The target was a haloacid dehalogenase from Brachybacterium. Its site combined a helical, largely hydrophobic patch with polar loops and several charged side chains. Every structure here was predicted, and every statement about binding was inferred from those predictions, never measured.

Target sequence: MPDGLDDFRVLLADPDLEVAVSDLDGVLRVFDSALWDRLGTELGLGSGAVFEAILRNPLLEDVTRGRTTHAQWRESNVAELIRRGAEPEAAHHAVSTWAAERGHLDPDVLAALVDAQSRDVDVFVFTNGTDRVRQEIAELRASEQQQPTAGPTAGRDAGLRELLDVQGDHVLNSAELGAIKPDQEAFEAGHRRIQQVLGRTIPRRAVAFLDDSANHVRAAEEFGWRAVRLTRA

Starting minibinder, 83 residues: MLTEEDKKELLKLFDEKIEKLEKKYGSMAGSQARGLARYLLNKLKAMPDSEIADIADKLRDAMRAHGFDEDEIDETLKEYGLA

Computed backbone of the complex, before any changes:
């Protein structure tokens, strides 16, 4: 079980709490990091070179702010890998393989959010995402429903569908908002959207936030949400 | 062989670099950087001695990608018996 999840559950049990907000990547969705090692080997590059080409890429901020597309970002990734010495066909294949990786839901985080929903706490996902994040969530849900899980909760299948398919507007995506965490503007826009979706005013202190970034947790606390950092062994 | 406590110490060092990486490149880079560091350190902790040199080379490359300089990398690997 990830560190910090027990502290988050304590917040969710507070009778004054009204809304739970979870980050997506690194929190609710977890990727297989062995992929970086495999792609580096396949390309004949150092293990960090593929990571640098994709995630230290100059288009990444623009993609997550909605100024450019995932497709344009992938084109830049391919070009950078070729610049670093990869064969063109292998570079295209590696970027396509990386982009197709769906990850899996963390069963402990999912259980905490489902339990909160069952007690009338409203749940949102808040992600620095791209123009593809809604499609990625749909694909993740389809993949997880076809695989047995060892989750700790009874009713896990209903919780997955309820959590990920809630009326479409419980996903707060940076690319759609035009602002990214940890900017205060992103929390302001996210909070405004939560109130719009729920049709009521929500005090900032009535929101609990779970994120794996220390920068995001600090920014959420500055905004007035209550926040917990999730870390993994 | 790394102990669980060694792994926790090393992850803390990575985390300091990851915060800087996030400020420059964003949270997606940060989230993936945490996963890569954890993956490699878990492999080092679990691996037989015959494979440690290959994994240590990959860790060295990952430390560069996370923003460690060469002196930091050399000292860290030496301190933990990986160089």
């Amino acid at each position: 079980m990830p560190d910090g999840l027990d502290d988050f559950r304590v917040l969710l049990a507070d009778p004054d709490l009204e809304v739970a907000v979870s980050d997506l990547d690194g929190v609710l969705r977890v990727f297989d990091s062995a992929l970086w090692d495999r792609l580096g080997t396949e390309l004949g590059l150092g293990s960090g070179a593929v990571f640098e080409a994709i995630l230290r890429n100059p288009l990444l901020e623009d993609v997550t702010r909605g100024r450019t597309t995932h497709a344009q970002w992938r084109e830049s990734n391919v070009a950078e890998l070729i610049r670093r010495g990869a064969e063109p066909e292998a570079a295209h294949h590696a970027v396509s393989t990386w982009a197709a990786e769906r990850g899996h839901l963390d069963p402990d985080v999912l259980a905490a959010l489902v339990d909160a929903q069952s007690r009338d706490v409203d749940v949102f996902v808040f992600t620095n995402g791209t123009d593809r994040v809604r499609q990625e969530i749909a694909e993740l849900r389809a993949s997880e429903q076809q695989q047995p899980t060892a989750g700790p909760t009874a009713g896990r299948d209903a919780g997955l569908r309820e959590l990920l398919d809630v009326q479409g507007d419980h996903v707060l995506n940076s690319a759609e908002l035009g602002a990214i965490k940890p900017d205060q503007e992103a929390f302001e826009a996210g909070h405004r959207r939560i109130q719009q979706v729920l049709g009521r005013t929500i005090p900032r202190r009535a929101v609990a936030f779970l994120d794996d970034s220390a920068n995001h947790v600090r920014a959420a606390e500055e905004f007035g949400w209550r926040a917990v950092r999730l870390t993994r062994a | 062989m790394l102990t669980e406590e060694d792994k926790k110490e090393l992850l803390k060092l990575f985390d300091e670099k990851i915060e800087k990486l996030e400020k420059k490149y964003g949270s997606m880079a940060g989230s993936q950087a945490r996963g890569l560091a954890r993956y490699l350190l878990n492999k080092l902790k679990a691996m037989p001695d015959s494979e440690i040199a290959d994994i240590a080379d990959k860790l060295r490359d990952a430390m560069r990608a996370h923003g460690f300089d060469e002196d930091e990398i050399d000292e860290t690997l030496k301190e933990y018996g990986l160089a």

The binder's second helix lay along the target's Ser33, Trp36, Phe51 and Leu55. Its first helix faced the target's Asn215, Arg218 and Arg229, and its third approached the target's Glu52. Each round made changes to the binder in the baseline, the best design up to that point.

Round 1 tried p.Leu21Met/p.Ser31Asn, and computed binding went down sharply, leaving no reliable pose. Leu21 in helix 1 had only grazed the target's Phe51, whereas Ser31 in helix 2 had hydrogen-bonded to the target's Asp212 and Asp25 backbone. The longer asparagine may have fitted poorly there, but neither change was tested alone.

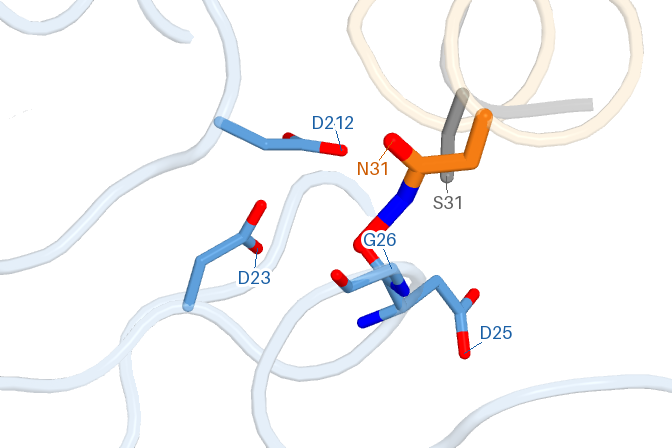
The p.Ser31Asn change near target Asp25 and Asp212, with the old side chain gray, the new one orange and target residues blue. The close-ups each come from a single predicted structure, whose polar contacts are dashed; the description keeps to bonds found in a majority of the models.

In round 2, p.Glu22Arg/p.Arg64Leu was predicted to bind far worse, with no dependable placement. Glu22 had hydrogen-bonded to the target's Ser213 and Asn215, while Arg64 in helix 3 had made little contact. Replacing a hydrogen-bond acceptor with a long, positive donor was a plausible cause, though the pairing left this open.

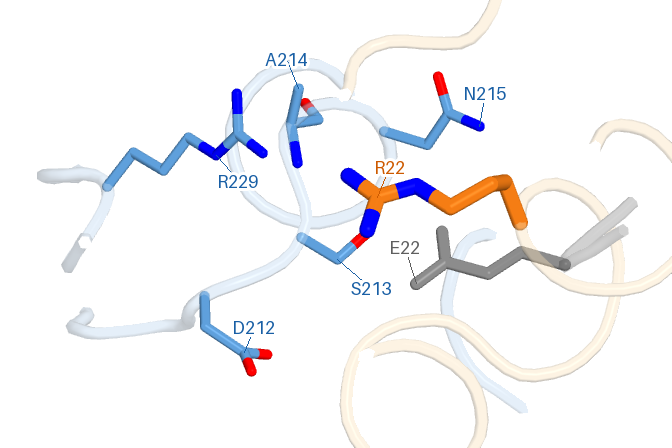
The p.Glu22Arg change beside target Ser213 and Asn215.

Round 3 introduced p.Gln32Val/p.Arg38Trp, which was greatly inferior by the score and yielded no trustworthy complex. Gln32 had hydrogen-bonded to the target's Trp36 and packed against it and Leu55; Arg38 had rested on the target's Arg232 and Ala233. Either valine's short, nonpolar side chain or tryptophan's bulk could have disrupted the fit.

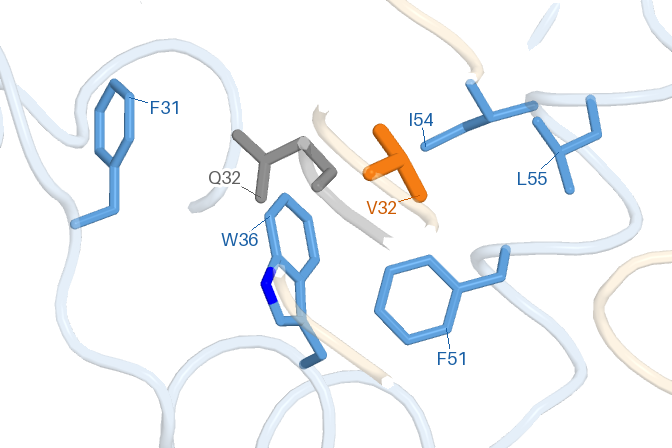
The p.Gln32Val change near target Trp36 and Leu55.

With p.Glu4Leu/p.Glu19Lys in round 4, computed binding fell steeply and the pose became uncertain. Glu4 had no consistent target contact, but Glu19 had formed a salt bridge with the target's Arg218. Lysine would bring like charges together, making it the likelier, though unproven, culprit.

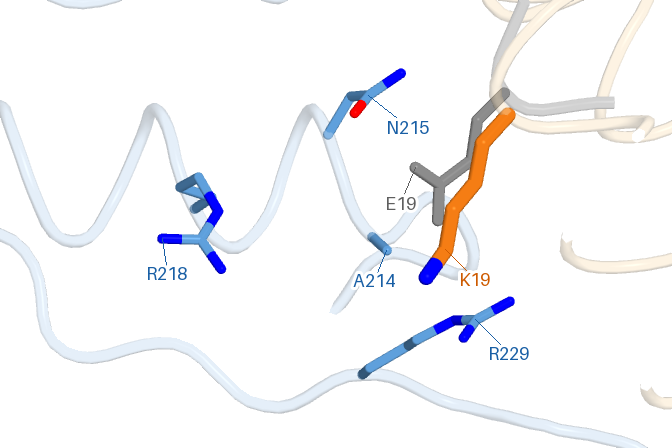
The p.Glu19Lys change facing target Asn215 and Arg218.

Round 5 tested p.Glu19Gln/p.Met28Lys, and the design was predicted to bind much worse. The binder adopted a different pose, in which Gln19 lacked the salt bridge to the target's Arg218. Met28 had nestled against the target's Leu55, Leu60 and Trp73, but Lys28 reached the target's Phe31 and the backbones of Ala99 and Glu101. The hydrophobic patch probably suited a charge poorly, although both changes may have contributed. The starting design remained the baseline.

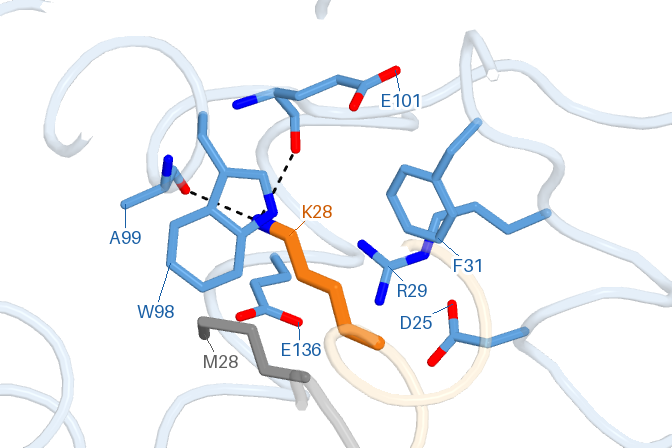
The p.Met28Lys change, with the old binder laid onto the new pose, near target Phe31, Ala99 and Glu101.

Round 6 brought p.Ala29Met/p.Leu36Phe, and computed binding went up. Ala29 had touched only the target's Leu55; methionine also reached its Trp36, Leu60 and Trp73. Phe36 kept leucine's contacts with the target's Ser33 and Trp36 and added Asp37, Ser47, Gly48 and Phe51. Fuller hydrophobic packing may have explained the gain, and the binder's Ser27 also acquired hydrogen bonds to the target's His216 and Lys181 backbone. Both changes entered the baseline.

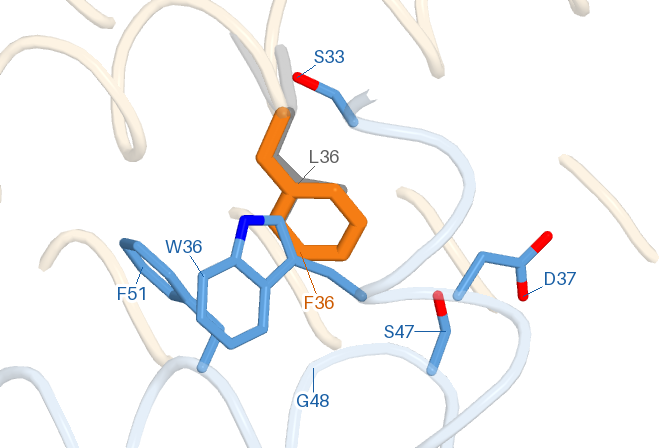
The p.Leu36Phe change among target Trp36, Asp37 and Phe51.

In round 7, p.Tyr39Leu was far inferior by the score, and no credible pose emerged. Tyr39 in helix 2 had lain across the target's Ser33, Ala34 and Asp37, hydrogen-bonding to the aspartate. Leucine offered neither a flat ring nor a hydroxyl.

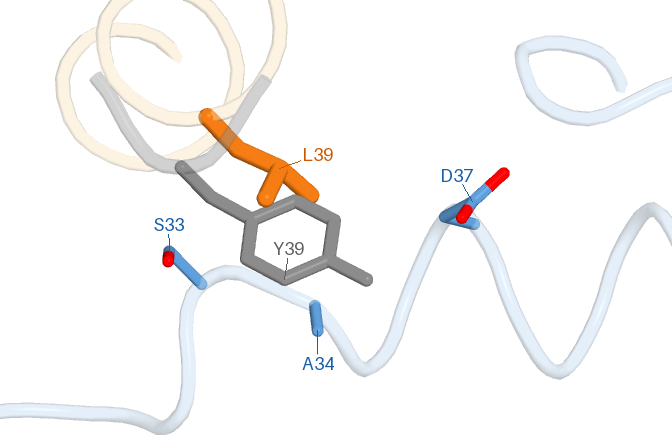
The p.Tyr39Leu change beside target Ser33, Ala34 and Asp37.

Round 8 made the change p.Asp15Glu, which left computed binding about level. Both acids formed a salt bridge from helix 1 to the target's Arg229, suggesting that the pairing tolerated extra length. The baseline kept Asp15.

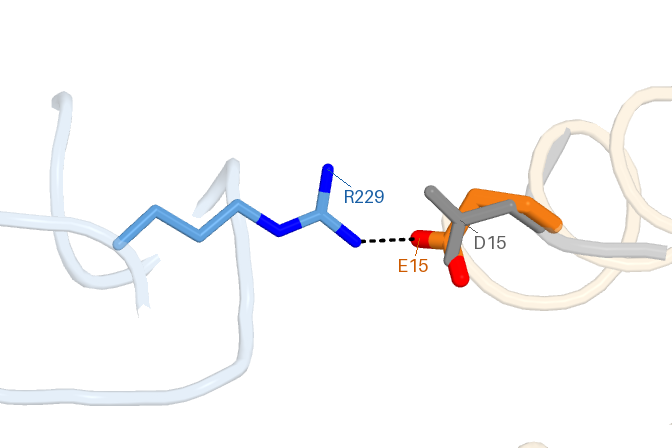
The p.Asp15Glu change opposite target Arg229.

Under p.Tyr39Ile in round 9, computed binding dropped heavily, again without a reliable pose. Like leucine, isoleucine could not replace tyrosine's hydrogen bond to the target's Asp37, so hydrophobicity alone seemed insufficient.

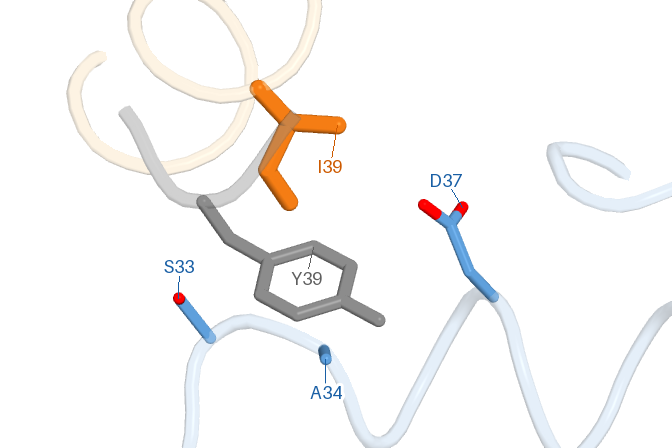
The p.Tyr39Ile change next to target Ser33, Ala34 and Asp37.

Round 10 tried p.Ala65Thr, which was superior by the score. Ala65 in helix 3 had packed against the target's Phe51 and Glu52. Threonine also reached Gly48, hydrogen-bonded to Glu52 and used its backbone to bond to Arg56, all on the target. The larger, branched side chain apparently fitted this surface more fully, and it joined the baseline.

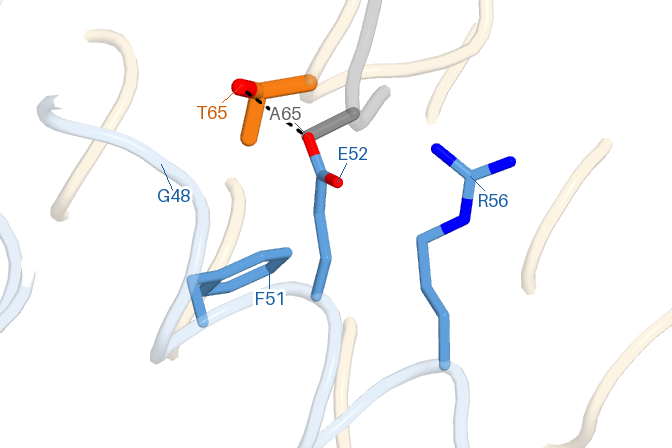
The p.Ala65Thr change among target Gly48, Phe51, Glu52 and Arg56.

In round 11, p.Lys23Gln/p.Leu40Ile was predicted to bind about equally well and was not kept. Lys23 had leaned on the target's Asn215, close to the like-charged Arg218; glutamine removed that charge but also most of the contact, perhaps an even trade. Position 40 had little or no target contact with either side chain.

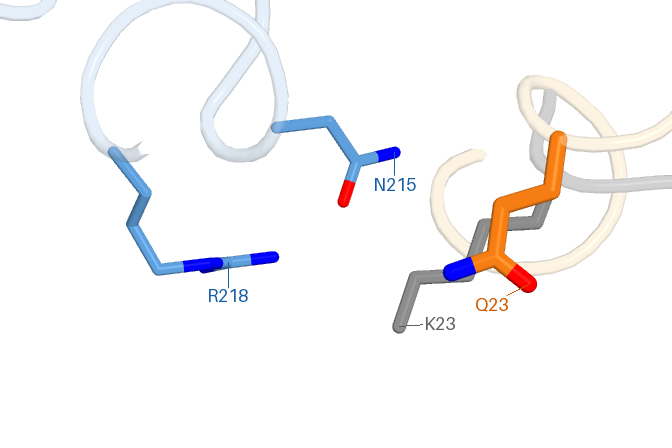
The p.Lys23Gln change near target Asn215 and Arg218.

Round 12 tested p.Arg34Ser, and computed binding went far down, with no convincing placement. Arg34 in helix 2 had engaged the target's Asp212 through packing, a salt bridge and a hydrogen bond to its backbone. Short, neutral serine presumably could not replace this anchor, which seemed to outweigh any repulsion from the target's nearby Arg229.

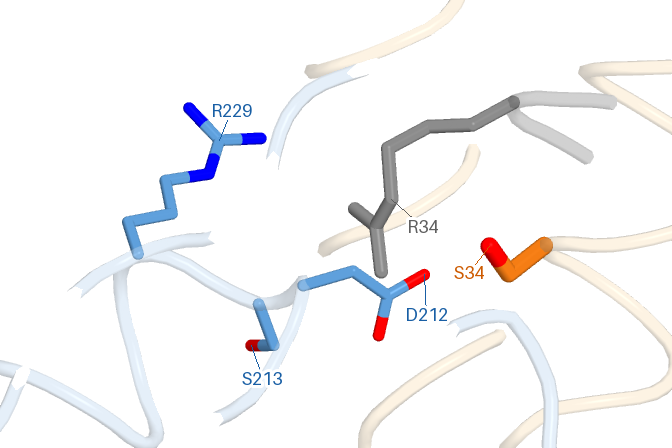
The p.Arg34Ser change, laid onto the earlier design's pose, near target Asp212 and Arg229.

The round 13 change, p.Tyr39Lys, was predicted to bind far worse and left the pose unresolved. Lysine could in principle have paired with the target's Asp37, yet it fared like leucine and isoleucine. Tyrosine's combination of a rigid ring and a hydroxyl was probably what suited this spot.

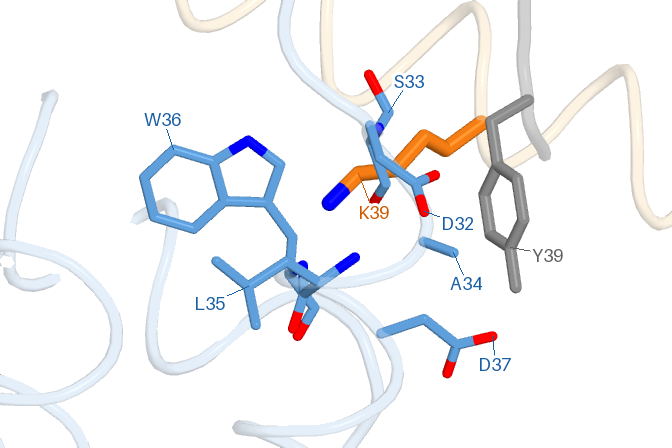
The p.Tyr39Lys change, laid onto the earlier design's pose, near target Ser33, Ala34 and Asp37.

Round 14 introduced p.Arg38Gln, which was comparable by the score. Arginine's packing against the target's Arg232 and Ala233 gave way to hydrogen bonds with their backbones. Either mode of contact appeared adequate at the target's chain end, and Arg38 stayed.

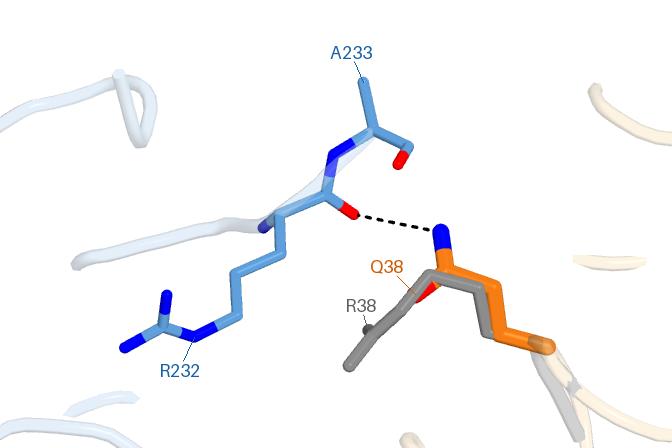
The p.Arg38Gln change beside target Arg232 and Ala233.

With p.Glu19Ala/p.Glu22Val in round 15, computed binding declined sharply and no dependable complex formed. These nonpolar side chains could supply neither Glu19's salt bridge to the target's Arg218 nor Glu22's hydrogen bonds to its Ser213 and Asn215. Helix 1 seemed to need polar groups here, though the two losses could not be separated.

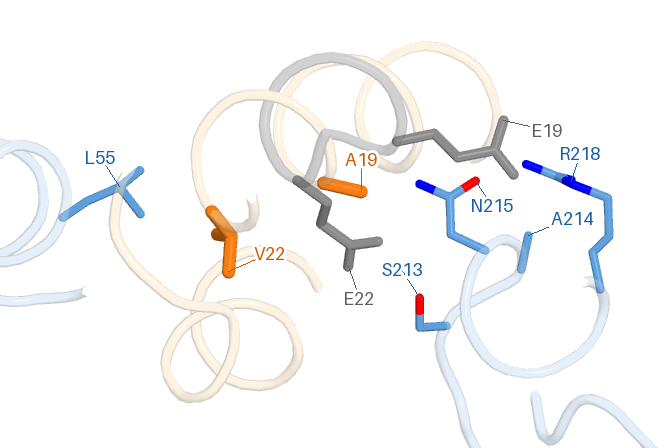
The p.Glu19Ala/p.Glu22Val changes near target Ser213, Asn215 and Arg218.

Round 16 tried p.Phe36Ala, and computed binding held roughly steady. Alanine kept the backbone hydrogen bond to the target's Ser33 but gave up packing on its Trp36, Asp37, Gly48 and Phe51, while the binder's Gln32 gained contact with Phe51. The ring thus looked dispensable, hinting that Met29 had mattered more in round 6. The baseline retained Phe36.

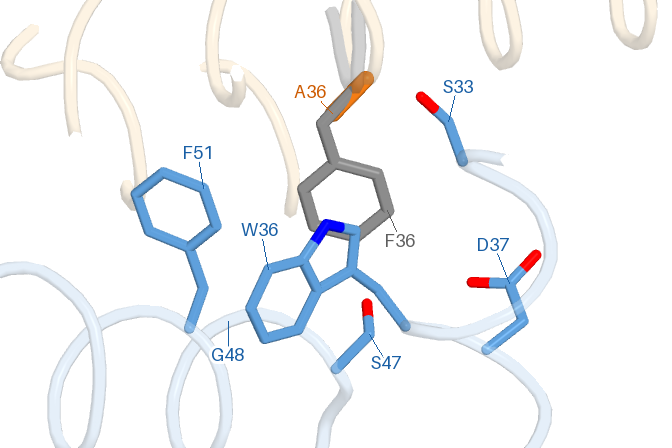
The p.Phe36Ala change near target Ser33, Trp36 and Phe51.

In round 17, p.Glu22Asp was predicted to bind about as well as the baseline and was not adopted. The shorter acid hydrogen-bonded to the target's His216 instead of Ser213 and Asn215. The binder's Glu19 took over the bond to Ser213 and lost its salt bridge to the target's Arg218, suggesting that this polar network could rearrange at little cost.

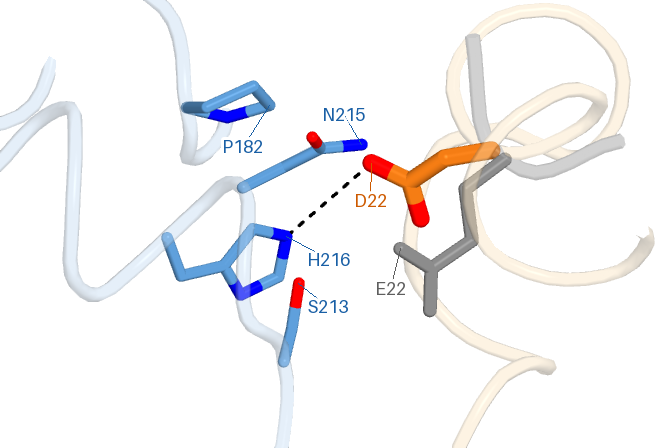
The p.Glu22Asp change beside target Ser213, Asn215 and His216.

Round 18 tested p.Thr65Ile, which was roughly equal by the score. Isoleucine lost the hydrogen bonds to the target's Glu52 and Arg56 but packed against its Ser47, Gly48 and Phe51. Branched bulk, which both residues had and alanine lacked, may have mattered more than the hydroxyl. Thr65 was retained.

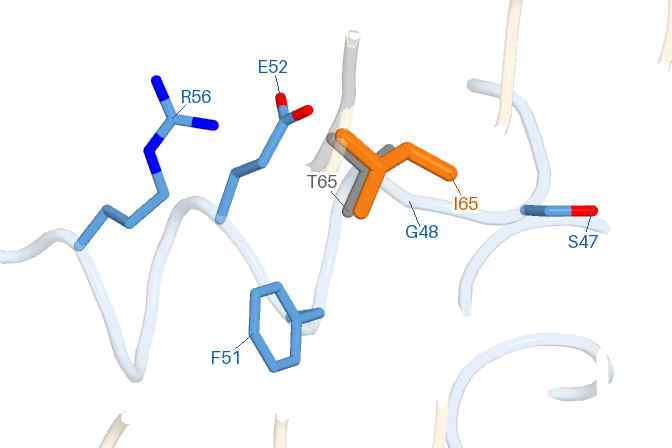
The p.Thr65Ile change among target Ser47, Gly48, Phe51 and Glu52.

The best design overall came from round 10 and carried p.Ala29Met/p.Leu36Phe/p.Ala65Thr. It was predicted to bind far better than the start, with a confidently modelled interface.

Final sequence: MLTEEDKKELLKLFDEKIEKLEKKYGSMMGSQARGFARYLLNKLKAMPDSEIADIADKLRDAMRTHGFDEDEIDETLKEYGLA

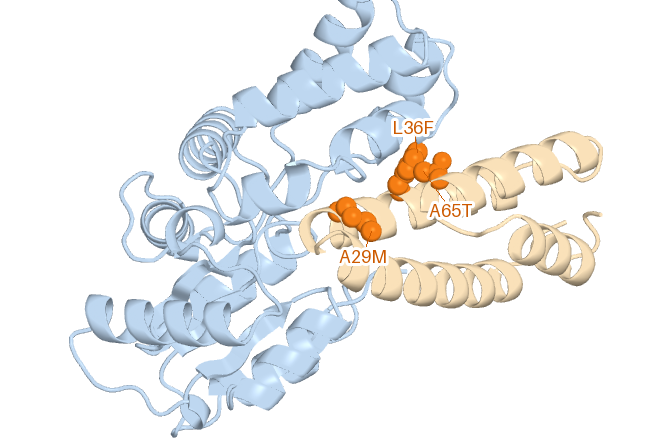
The whole final complex, with the target pale blue, the binder pale orange and side chains that differ from the start as orange spheres.

For this target, the predictions favored two anchors on the binder's second helix: Arg34 against the target's Asp212, and Tyr39 across its Ser33, Ala34 and Asp37. They also favored a branched side chain, threonine or isoleucine, at binder position 65 near the target's Phe51. Less certainly, because the changes came in pairs, they supported methionines at 28 and 29 against the hydrophobic patch, acids at 19 and 22 near the target's Asn215, and keeping Ser31 and Gln32. Binder positions 15, 23, 36, 38 and 40 tolerated some variation. The changes to avoid, by prediction, were serine at 34, aliphatic residues or lysine at 39 and, more tentatively, positive charges at 19, 22 or 28 or the loss of both acids at 19 and 22.